# Mutating a minibinder against an M67 family metallopeptidase

The target was an M67 family metallopeptidase from Emcibacteraceae, or possibly one domain of it.

Target sequence: MTLRVPRSCLDQIRAAGQDAYPLEACGLLIGRDGEVMQVVPADNISATPDKAFEVDPQTLIHWQKKLRGTGRCILGSYHSHPDHPAAPSGRDRVRITEDGQLWVILSVTPDGAGEINFFQAQEGDFAPLKVSVF

Starting binder sequence: NKEEEREKFNKEFLEILDKYIPEGEVKDFEEVKKELEELLKKYPGNPAMKQLMPYVFKYLKKLFEEYKKNQ

Modelled complex:
Amino acid sequence: MTLRVPRSCLDQIRAAGQDAYPLEACGLLIGRDGEVMQVVPADNISATPDKAFEVDPQTLIHWQKKLRGTGRCILGSYHSHPDHPAAPSGRDRVRITEDGQLWVILSVTPDGAGEINFFQAQEGDFAPLKVSVF
Amino acid sequence: NKEEEREKFNKEFLEILDKYIPEGEVKDFEEVKKELEELLKKYPGNPAMKQLMPYVFKYLKKLFEEYKKNQ
């Protein structure tokens, strides 16, 4: 199945990654099954934010409160890889806890934002997702 | 359906937080962790929350340690 993603969400992810460089940016993807509707930035509270990300749980709790009764939910997370490919790292792989998780990875260099790739966790690994931008 | 299950999860998630963190303090980390783990098992169709719950546990543990420090 193809995941629908607004162009503005991709632009926001790119901007977040560029603004955080050389640190990892991260945030939440919000929407419904098959469709991202918005993205929201989260502080990266990792002790080593240049090499890892940890989503600020206060942002997660805030959005759970905001989404109550709206029919929208948190679909997954995005993060950036400064000076590395938009592909899962070994750290990303060990964090897979269950199938179906949505992961979005952006590559960022001093020249700007590069590729954005979407993955779904499947059998302890990352399966690429097809995306339809609108 | 999955949307209804996620709404029920969210409602119960927030009720658990309200029960254990009424003033931003966690007085019993192991009990709130246990209830949240049971919630994840009760509603298995929420892989995003299962992925993100470890961050919540880390935050709750931090609040618990701060509570203990102030006793």
């Amino acid at each position: 199945m193809t995941l629908r993603v607004p162009r503005s969400c991709l632009d926001q992810i790119r901007a977040a990654g560029q603004d955080a460089y050389p640190l990892e940016a991260c945030g939440l993807l919000i929407g419904r099954d098959g469709e991202v509707m918005q993205v929201v930035p989260a502080d990266n509270i990792s002790a080593t934010p240049d090499k890892a990300f940890e989503v600020d749980p206060q942002t997660l709790i805030h959005w759970q409160k905001k989404l109550r009764g709206t029919g929208r939910c948190i679909l997954g997370s995005y993060h950036s890889h400064p000076d590395h490919p938009a592909a899962p790292s070994g750290r990303d792989r060990v964090r897979i806890t269950e199938d179906g998780q949505l992961w979005v990875i952006l590559s960022v260099t001093p020249d700007g934002a590069g590729e954005i790739n979407f993955f779904q966790a499947q059998e302890g690994d990352f399966a690429p997702l097809k995306v339809s931008v609108f | 359906n999955k949307e209804e299950e996620r709404e029920k999860f969210n409602k119960e998630f927030l009720e658990i937080l309200d029960k254990y963190i009424p003033e931003g303090e966690v007085k019993d980390f192991e009990e709130v962790k246990k209830e949240l783990e049971e919630l994840l098992k009760k509603y298995p169709g929420n892989p995003a929350m299962k992925q993100l719950m470890p961050y919540v546990f880390k935050y709750l543990k931090k609040l618990f340690e701060e509570y203990k420090k102030n006793q």

Every structure here was predicted, and every verdict on binding came from scoring those modelled interfaces, so nothing was measured.

## Q51T

Q51T, in helix 3 of the binder, was predicted to be deleterious relative to the starting design, which remained the template. The glutamine had hydrogen-bonded to target S77 and lain against Q101 and W103. Threonine kept Q101 and formed hydrogen bonds with it and T97, but gave up S77 and W103, probably for lack of reach. Next door, binder L52 came away from target L28.

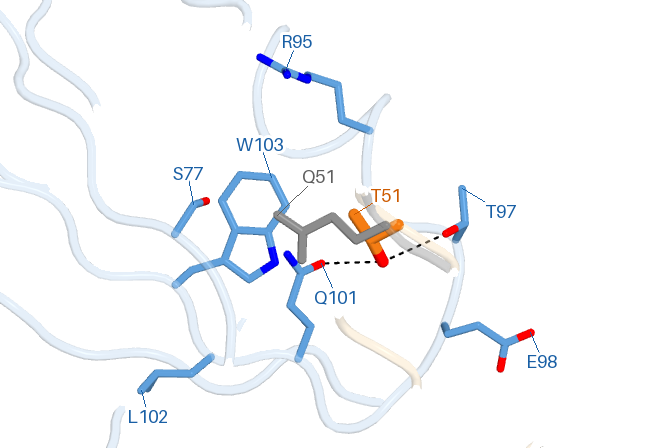
Q51T beside target S77, T97, Q101 and W103, with the old side chain in gray, the new one in orange and target residues in blue. Only one of the repeated predictions is pictured each time, with dashes for its possible hydrogen bonds; some don't hold up in repeat predictions, and the text doesn't count them.

## N10H/A48E

The double mutant N10H/A48E was a large predicted loss. In the template, N10 on helix 1 hydrogen-bonded to both the side chain and backbone of target Q64, while A48 on helix 3 sat against target I74 and L75. The mutant could not be placed reliably on the target. A carboxylate beside those hydrophobic residues was a plausible liability, though the bulkier histidine could also have been responsible.

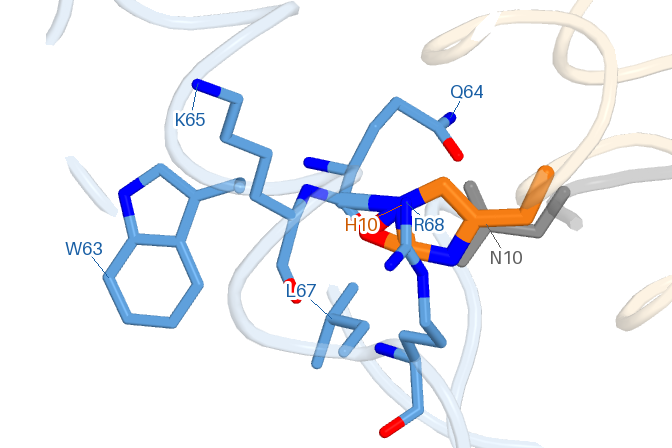
N10H with target W63, Q64, K65, L67 and R68.

## F9H/L17M

Predicted binding was weaker with F9H/L17M, both in helix 1. Methionine rested on target I61 as the leucine had, whereas histidine lost the glancing contact of F9 with target Q64. Binder E7 and N10 also each lost a hydrogen bond to the target backbone. This suggested a loosening of helix 1 that new contacts from binder Q51 and K58 did not offset.

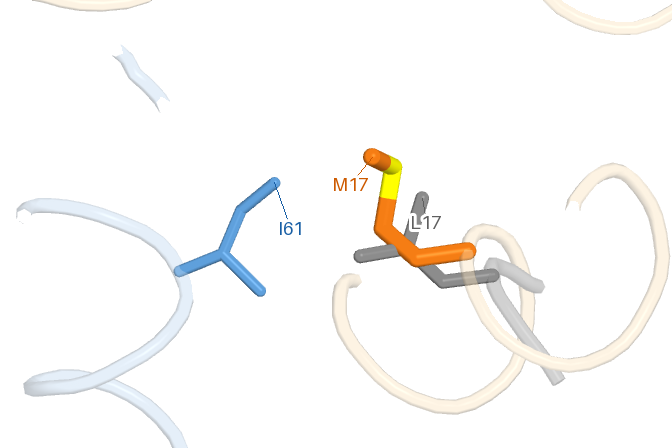
L17M next to target I61.

## N10A/Y59K

N10A/Y59K was expected to reduce affinity sharply. Alanine could not make the hydrogen bonds of N10 to target Q64. On helix 3, Y59 had covered target P57, Q58 and I61, and the lysine retained only P57. Both binding helices thus gave up contacts at once, and the cost could not be divided between them.

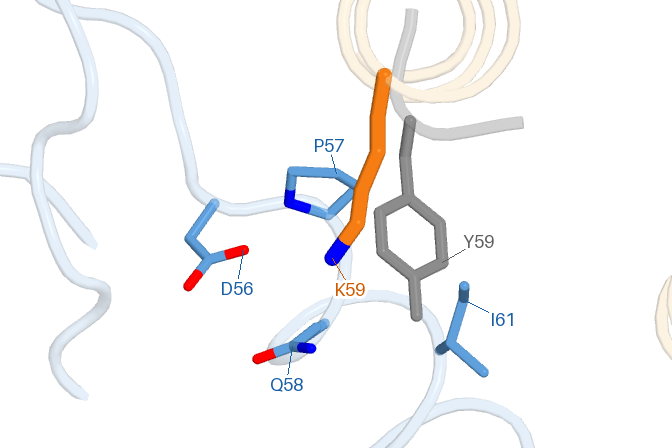
Y59K with target D56, P57, Q58 and I61.

## E3F/F13L

E3F/F13L was far inferior by the score. Within helix 1, E3 had only grazed target G71, while F13 lay against I61 and Q64 on a target helix. Leucine may have filled that space less well than the ring, but with no dependable model of the complex and a second mutation present, this remained a guess.

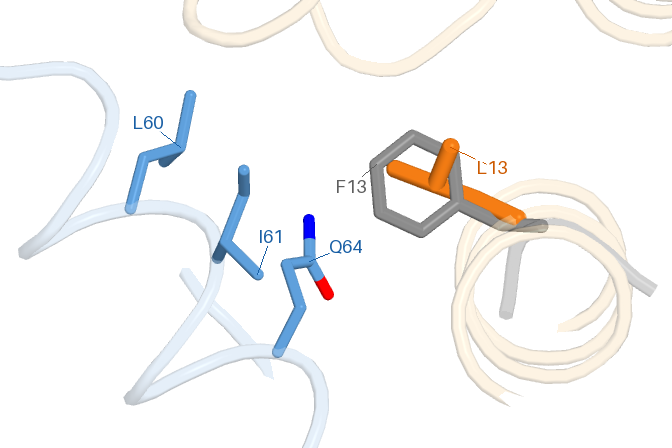
F13L facing target L60, I61 and Q64.

## E3K/Y55Q

The mutant E3K/Y55Q gave a predicted loss. Reversing the charge at binder position 3 left the same marginal contact with target G71. More changed on helix 3, where Y55 had leaned on target E54 and V55 and hydrogen-bonded to R95; glutamine touched P57 instead. Removal of the tyrosine therefore seemed the likelier cause, although it was not tested alone.

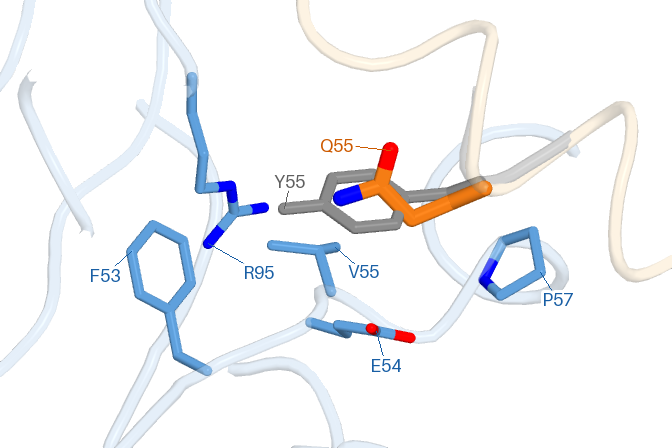
Y55Q among target E54, V55, P57 and R95.

## N10P/L17I

N10P/L17I was predicted to be strongly deleterious, and no convincing binding mode emerged. Proline lacks both the side-chain amide that N10 offered target Q64 and the backbone NH needed within a helix, so it may have distorted helix 1. Any effect of isoleucine on the contact between binder position 17 and target I61 could not be separated out.

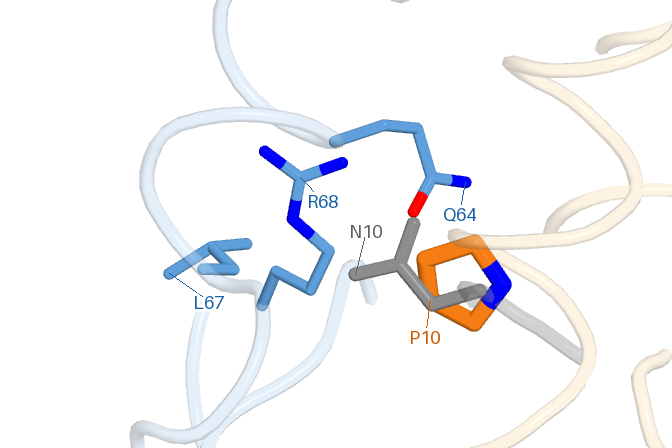
N10P near target Q64, L67 and R68.

## L52Y/V56I

L52Y/V56I, in helix 3, was expected to enhance affinity and became the template. L52 had made purely hydrophobic contacts with target L28 and L60. Tyrosine kept L60, lay over G76 and hydrogen-bonded to both the backbone and side chain of S77. Binder Q51 released target S77 and W103 and found hydrogen bonds with R95 and T97.

I56, like the valine, only brushed target P57 and L60. The contacts pointed to the tyrosine, whose ring and hydroxyl suited a hydrophobic patch with a polar edge, but the two mutations were never separated.

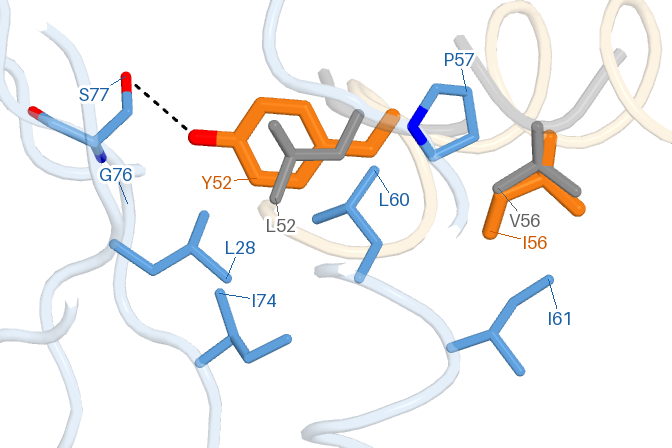
L52Y/V56I with target L28, P57, L60, G76 and S77.

## R6N

R6N brought a predicted gain and was carried forward with L52Y/V56I. On helix 1, the arginine had formed a salt bridge with target D33 and touched C73; asparagine kept only C73. The contacts did not explain the improvement, but the salt bridge was evidently dispensable in the model.

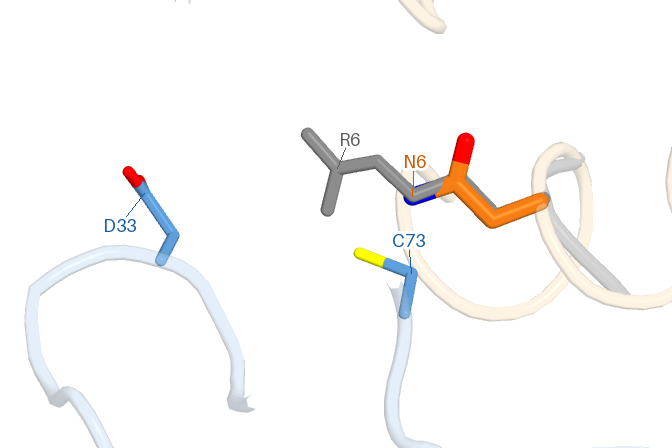
R6N alongside target D33 and C73.

## N10Y/Y55F

Against the new template, predicted binding was much weaker for N10Y/Y55F, whose position on the target was left uncertain. One mutation put a large ring in place of the compact amide that bonded to target Q64. The other removed the hydroxyl of Y55, the likely partner in its hydrogen bond to target R95. Either could have mattered, although every earlier mutant replacing N10 had also fared badly.

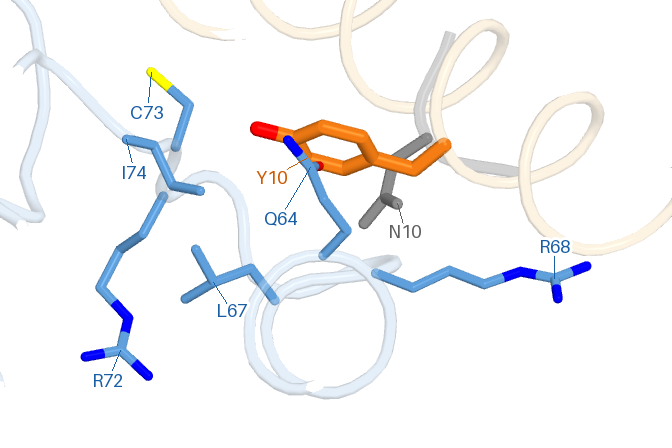
N10Y amid target Q64, L67, R68, C73 and I74.

## N6T/K58R

N6T/K58R was markedly inferior by the score. Locally little changed: threonine still touched target C73, and arginine preserved the salt bridge from helix 3 to target E54. However, binder E7 lost its hydrogen bonds to the backbone of target G69 and G71, while binder D18 gained a salt bridge with target R68. Helix 1 may have shifted off that loop, for reasons the mutated sites did not reveal.

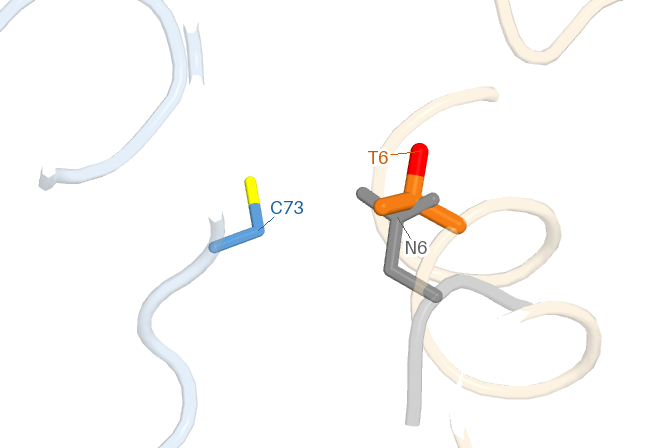
N6T against target C73.

## A48I/Y52M

A large predicted loss followed A48I/Y52M in helix 3. Methionine held on to target L60 but surrendered the tyrosine's contacts with I74 and G76 and its hydrogen bonds to S77. The bulkier I48 touched target I74 and G76 instead of I74 and L75, and binder Q51 lost its bonds to the backbone of target R95 and T97. The result fitted a need for more than hydrophobicity at position 52, though crowding at 48 may have contributed.

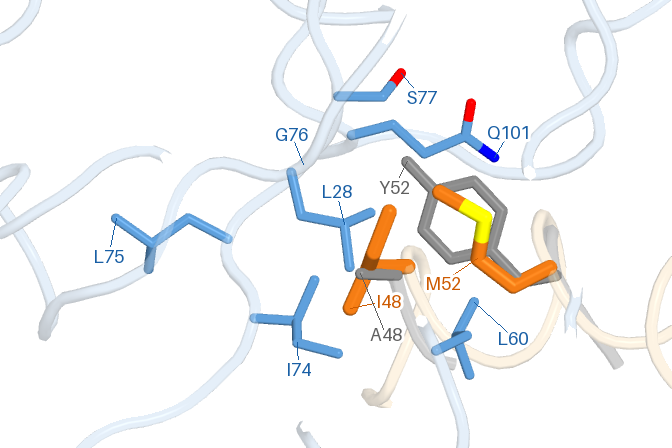
A48I/Y52M with target L60, I74, L75, G76 and S77.

## E7V/M49R

E7V/M49R was expected to reduce affinity greatly. E7 had hydrogen-bonded to the backbone of target G69 and G71, which a valine side chain cannot do; V7 simply touched T70. On helix 3, arginine abandoned the methionine's contact with target Q64 and found no stable partner. Binder N10 also let go of Q64 and bonded to the backbone of target L67, suggesting that helix 1 had slipped.

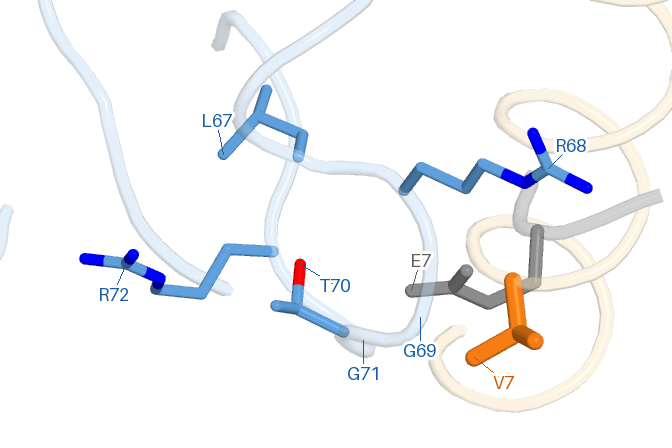
E7V beside target residues L67 through R72, including G69, T70 and G71.

## Y59S

The single mutation Y59S was predicted to be severely deleterious. The tyrosine had spanned target P57, Q58 and I61, and with serine the binder no longer had a well-defined place on the target. Here the effect belonged to one position, and the simplest reading was that this stretch of target helix needed a broad side chain to cover it.

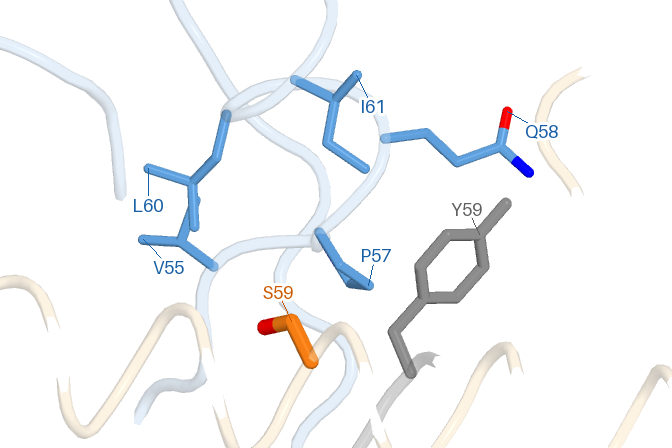
Y59S opposite target P57, Q58 and I61.

## E15K

E15K was predicted to be neutral and was not carried forward. Neither glutamate nor lysine at this helix 1 position made a persistent contact with the target, which probably explained why the charge reversal was tolerated. Binder I56 lost a contact with target L60 at no evident cost.

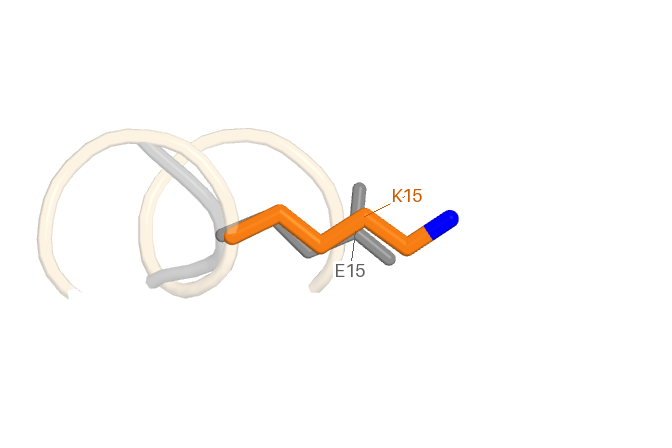
E15K, with no target residue near enough to be drawn.

## N46E/M49R

Predicted binding was far weaker with N46E/M49R. In the loop before helix 3, N46 had skimmed target I74, and glutamate settled against C73 instead. R49 again had no lasting partner where methionine had met target Q64. Binder N10 loosened its hold on Q64 and binder A48 left I74, despite new contacts farther along helix 3. Two large losses sharing M49R cast suspicion on a charge there, without isolating it.

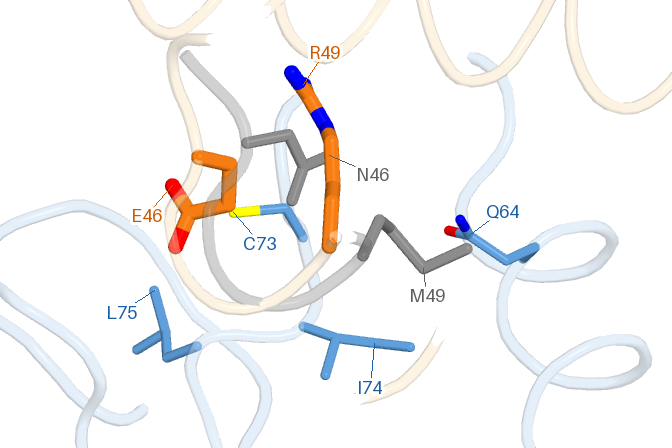
N46E/M49R with target Q64, C73, I74 and L75.

## L14I/N46Q

L14I/N46Q was superior by the score and became the template. On helix 1, isoleucine kept the leucine's contacts with target K65 and R68 but dropped Q64. Position 46 stayed peripheral, with glutamine grazing target C73 rather than I74.

The gains appeared near the binder's N terminus, where E3 closed onto target G71, and N6 bonded to the G71 backbone and touched target R72. Meanwhile binder N10 kept only its bond to the backbone of target Q64 out of its contacts with that residue, and binder L17 left target I61. A closer fit to the target loop may have outweighed those losses, but which mutation produced it was unclear.

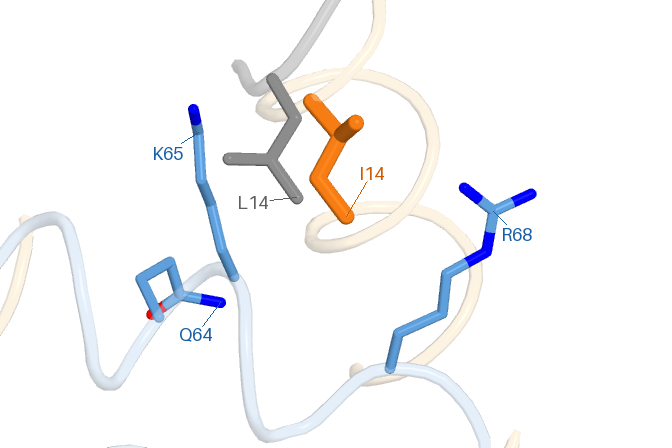
L14I facing target Q64, K65 and R68.

## E3T

E3T produced a predicted loss. In this template E3 formed a salt bridge with target R32 and lay against G71; the shorter, uncharged threonine lost the bridge and scarcely reached G71. Binder N6 and E7 also lost contacts with target G71 and R72. Binder N10 regained its hydrogen bond to the side chain of target Q64, but that apparently did not compensate for a looser grip on the loop.

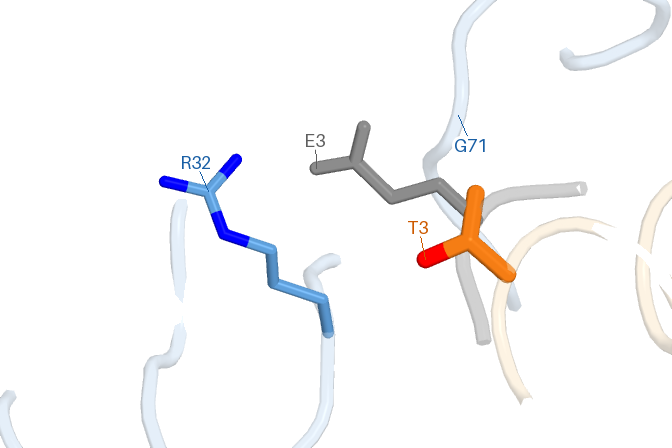
E3T with target R32 and G71.

## Q51R/Y59N

Q51R/Y59N was expected to reduce affinity drastically, and it yielded no trustworthy complex. Q51 had been the hub of hydrogen bonds to target R95, T97, E98 and Q101, a network that the longer arginine was unlikely to reproduce. Y59 had covered target P57, Q58 and I61 and hydrogen-bonded to Q58. Given Y59S, losing that ring might have sufficed, so the role of Q51R remained open.

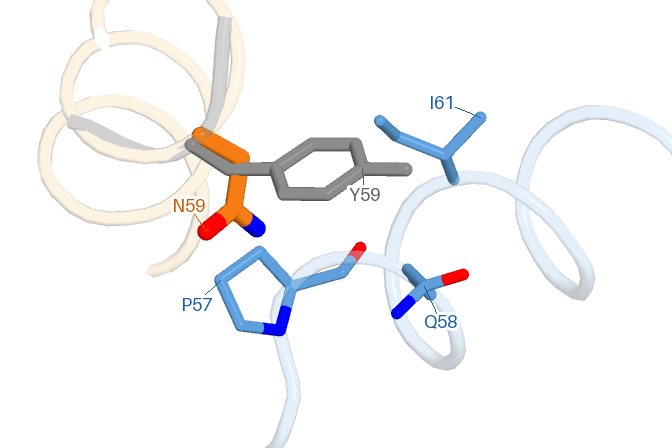
Y59N laid onto the template's pose, beside target P57, Q58 and I61.

## The resulting design: R6N/L14I/N46Q/L52Y/V56I

The best design combined L52Y/V56I, R6N and L14I/N46Q. Its predicted binding was far stronger than that of the starting design, and its interface was modelled with confidence.

Final binder sequence: NKEEENEKFNKEFIEILDKYIPEGEVKDFEEVKKELEELLKKYPGQPAMKQYMPYIFKYLKKLFEEYKKNQ

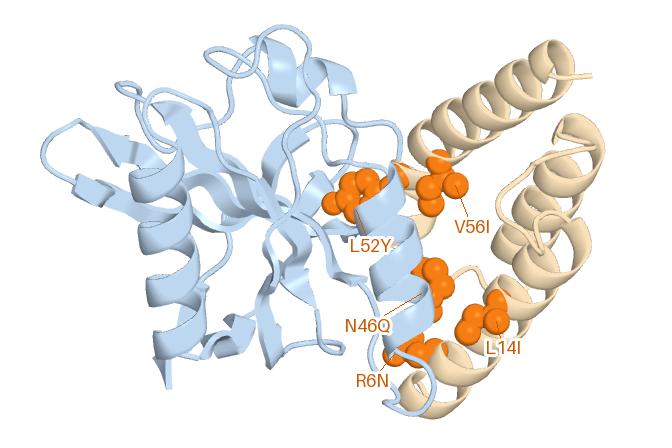
The whole final complex, with the target in pale blue, the binder in pale orange and side chains that differ from the start as orange spheres.

## What the predictions favored against this target

On binder helix 3, the predictions favored tyrosines that combined packing with hydrogen bonding. Y52 lay on target L60, I74 and G76 and bonded to S77, Y55 met E54 and R95, and Y59 covered P57, Q58 and I61. The case for Y59 was the most direct, since replacing it alone caused a large predicted loss. Glutamine was preferred to threonine at binder position 51, where it bonded into the target segment from R95 to Q101. Paired mutations suggested keeping binder A48 small beside target I74 and L75, and binder M49 uncharged beside target Q64.

On helix 1, the models favored polar side chains along the target's G69 to C73 loop: glutamate at 3, which also reached target R32, asparagine rather than arginine at 6, and glutamate at 7 for the loop backbone. Farther along, binder N10 bonded to the backbone of target Q64, while hydrophobic F9, F13, I14 and L17 lined the surface formed by target Q64, K65 and R68. Every mutant replacing N10 was a large predicted loss, although each carried a second mutation.

The changes to avoid, by these predictions, were smaller or nonaromatic replacements for the tyrosines, bulk or charge at positions 48 and 49, and removal of the polar groups at 3, 7 and 10. Binder position 15 tolerated a charge reversal. Salt bridges had to be judged individually, since removing the one to target D33 accompanied a predicted gain and removing the one to R32 a predicted loss.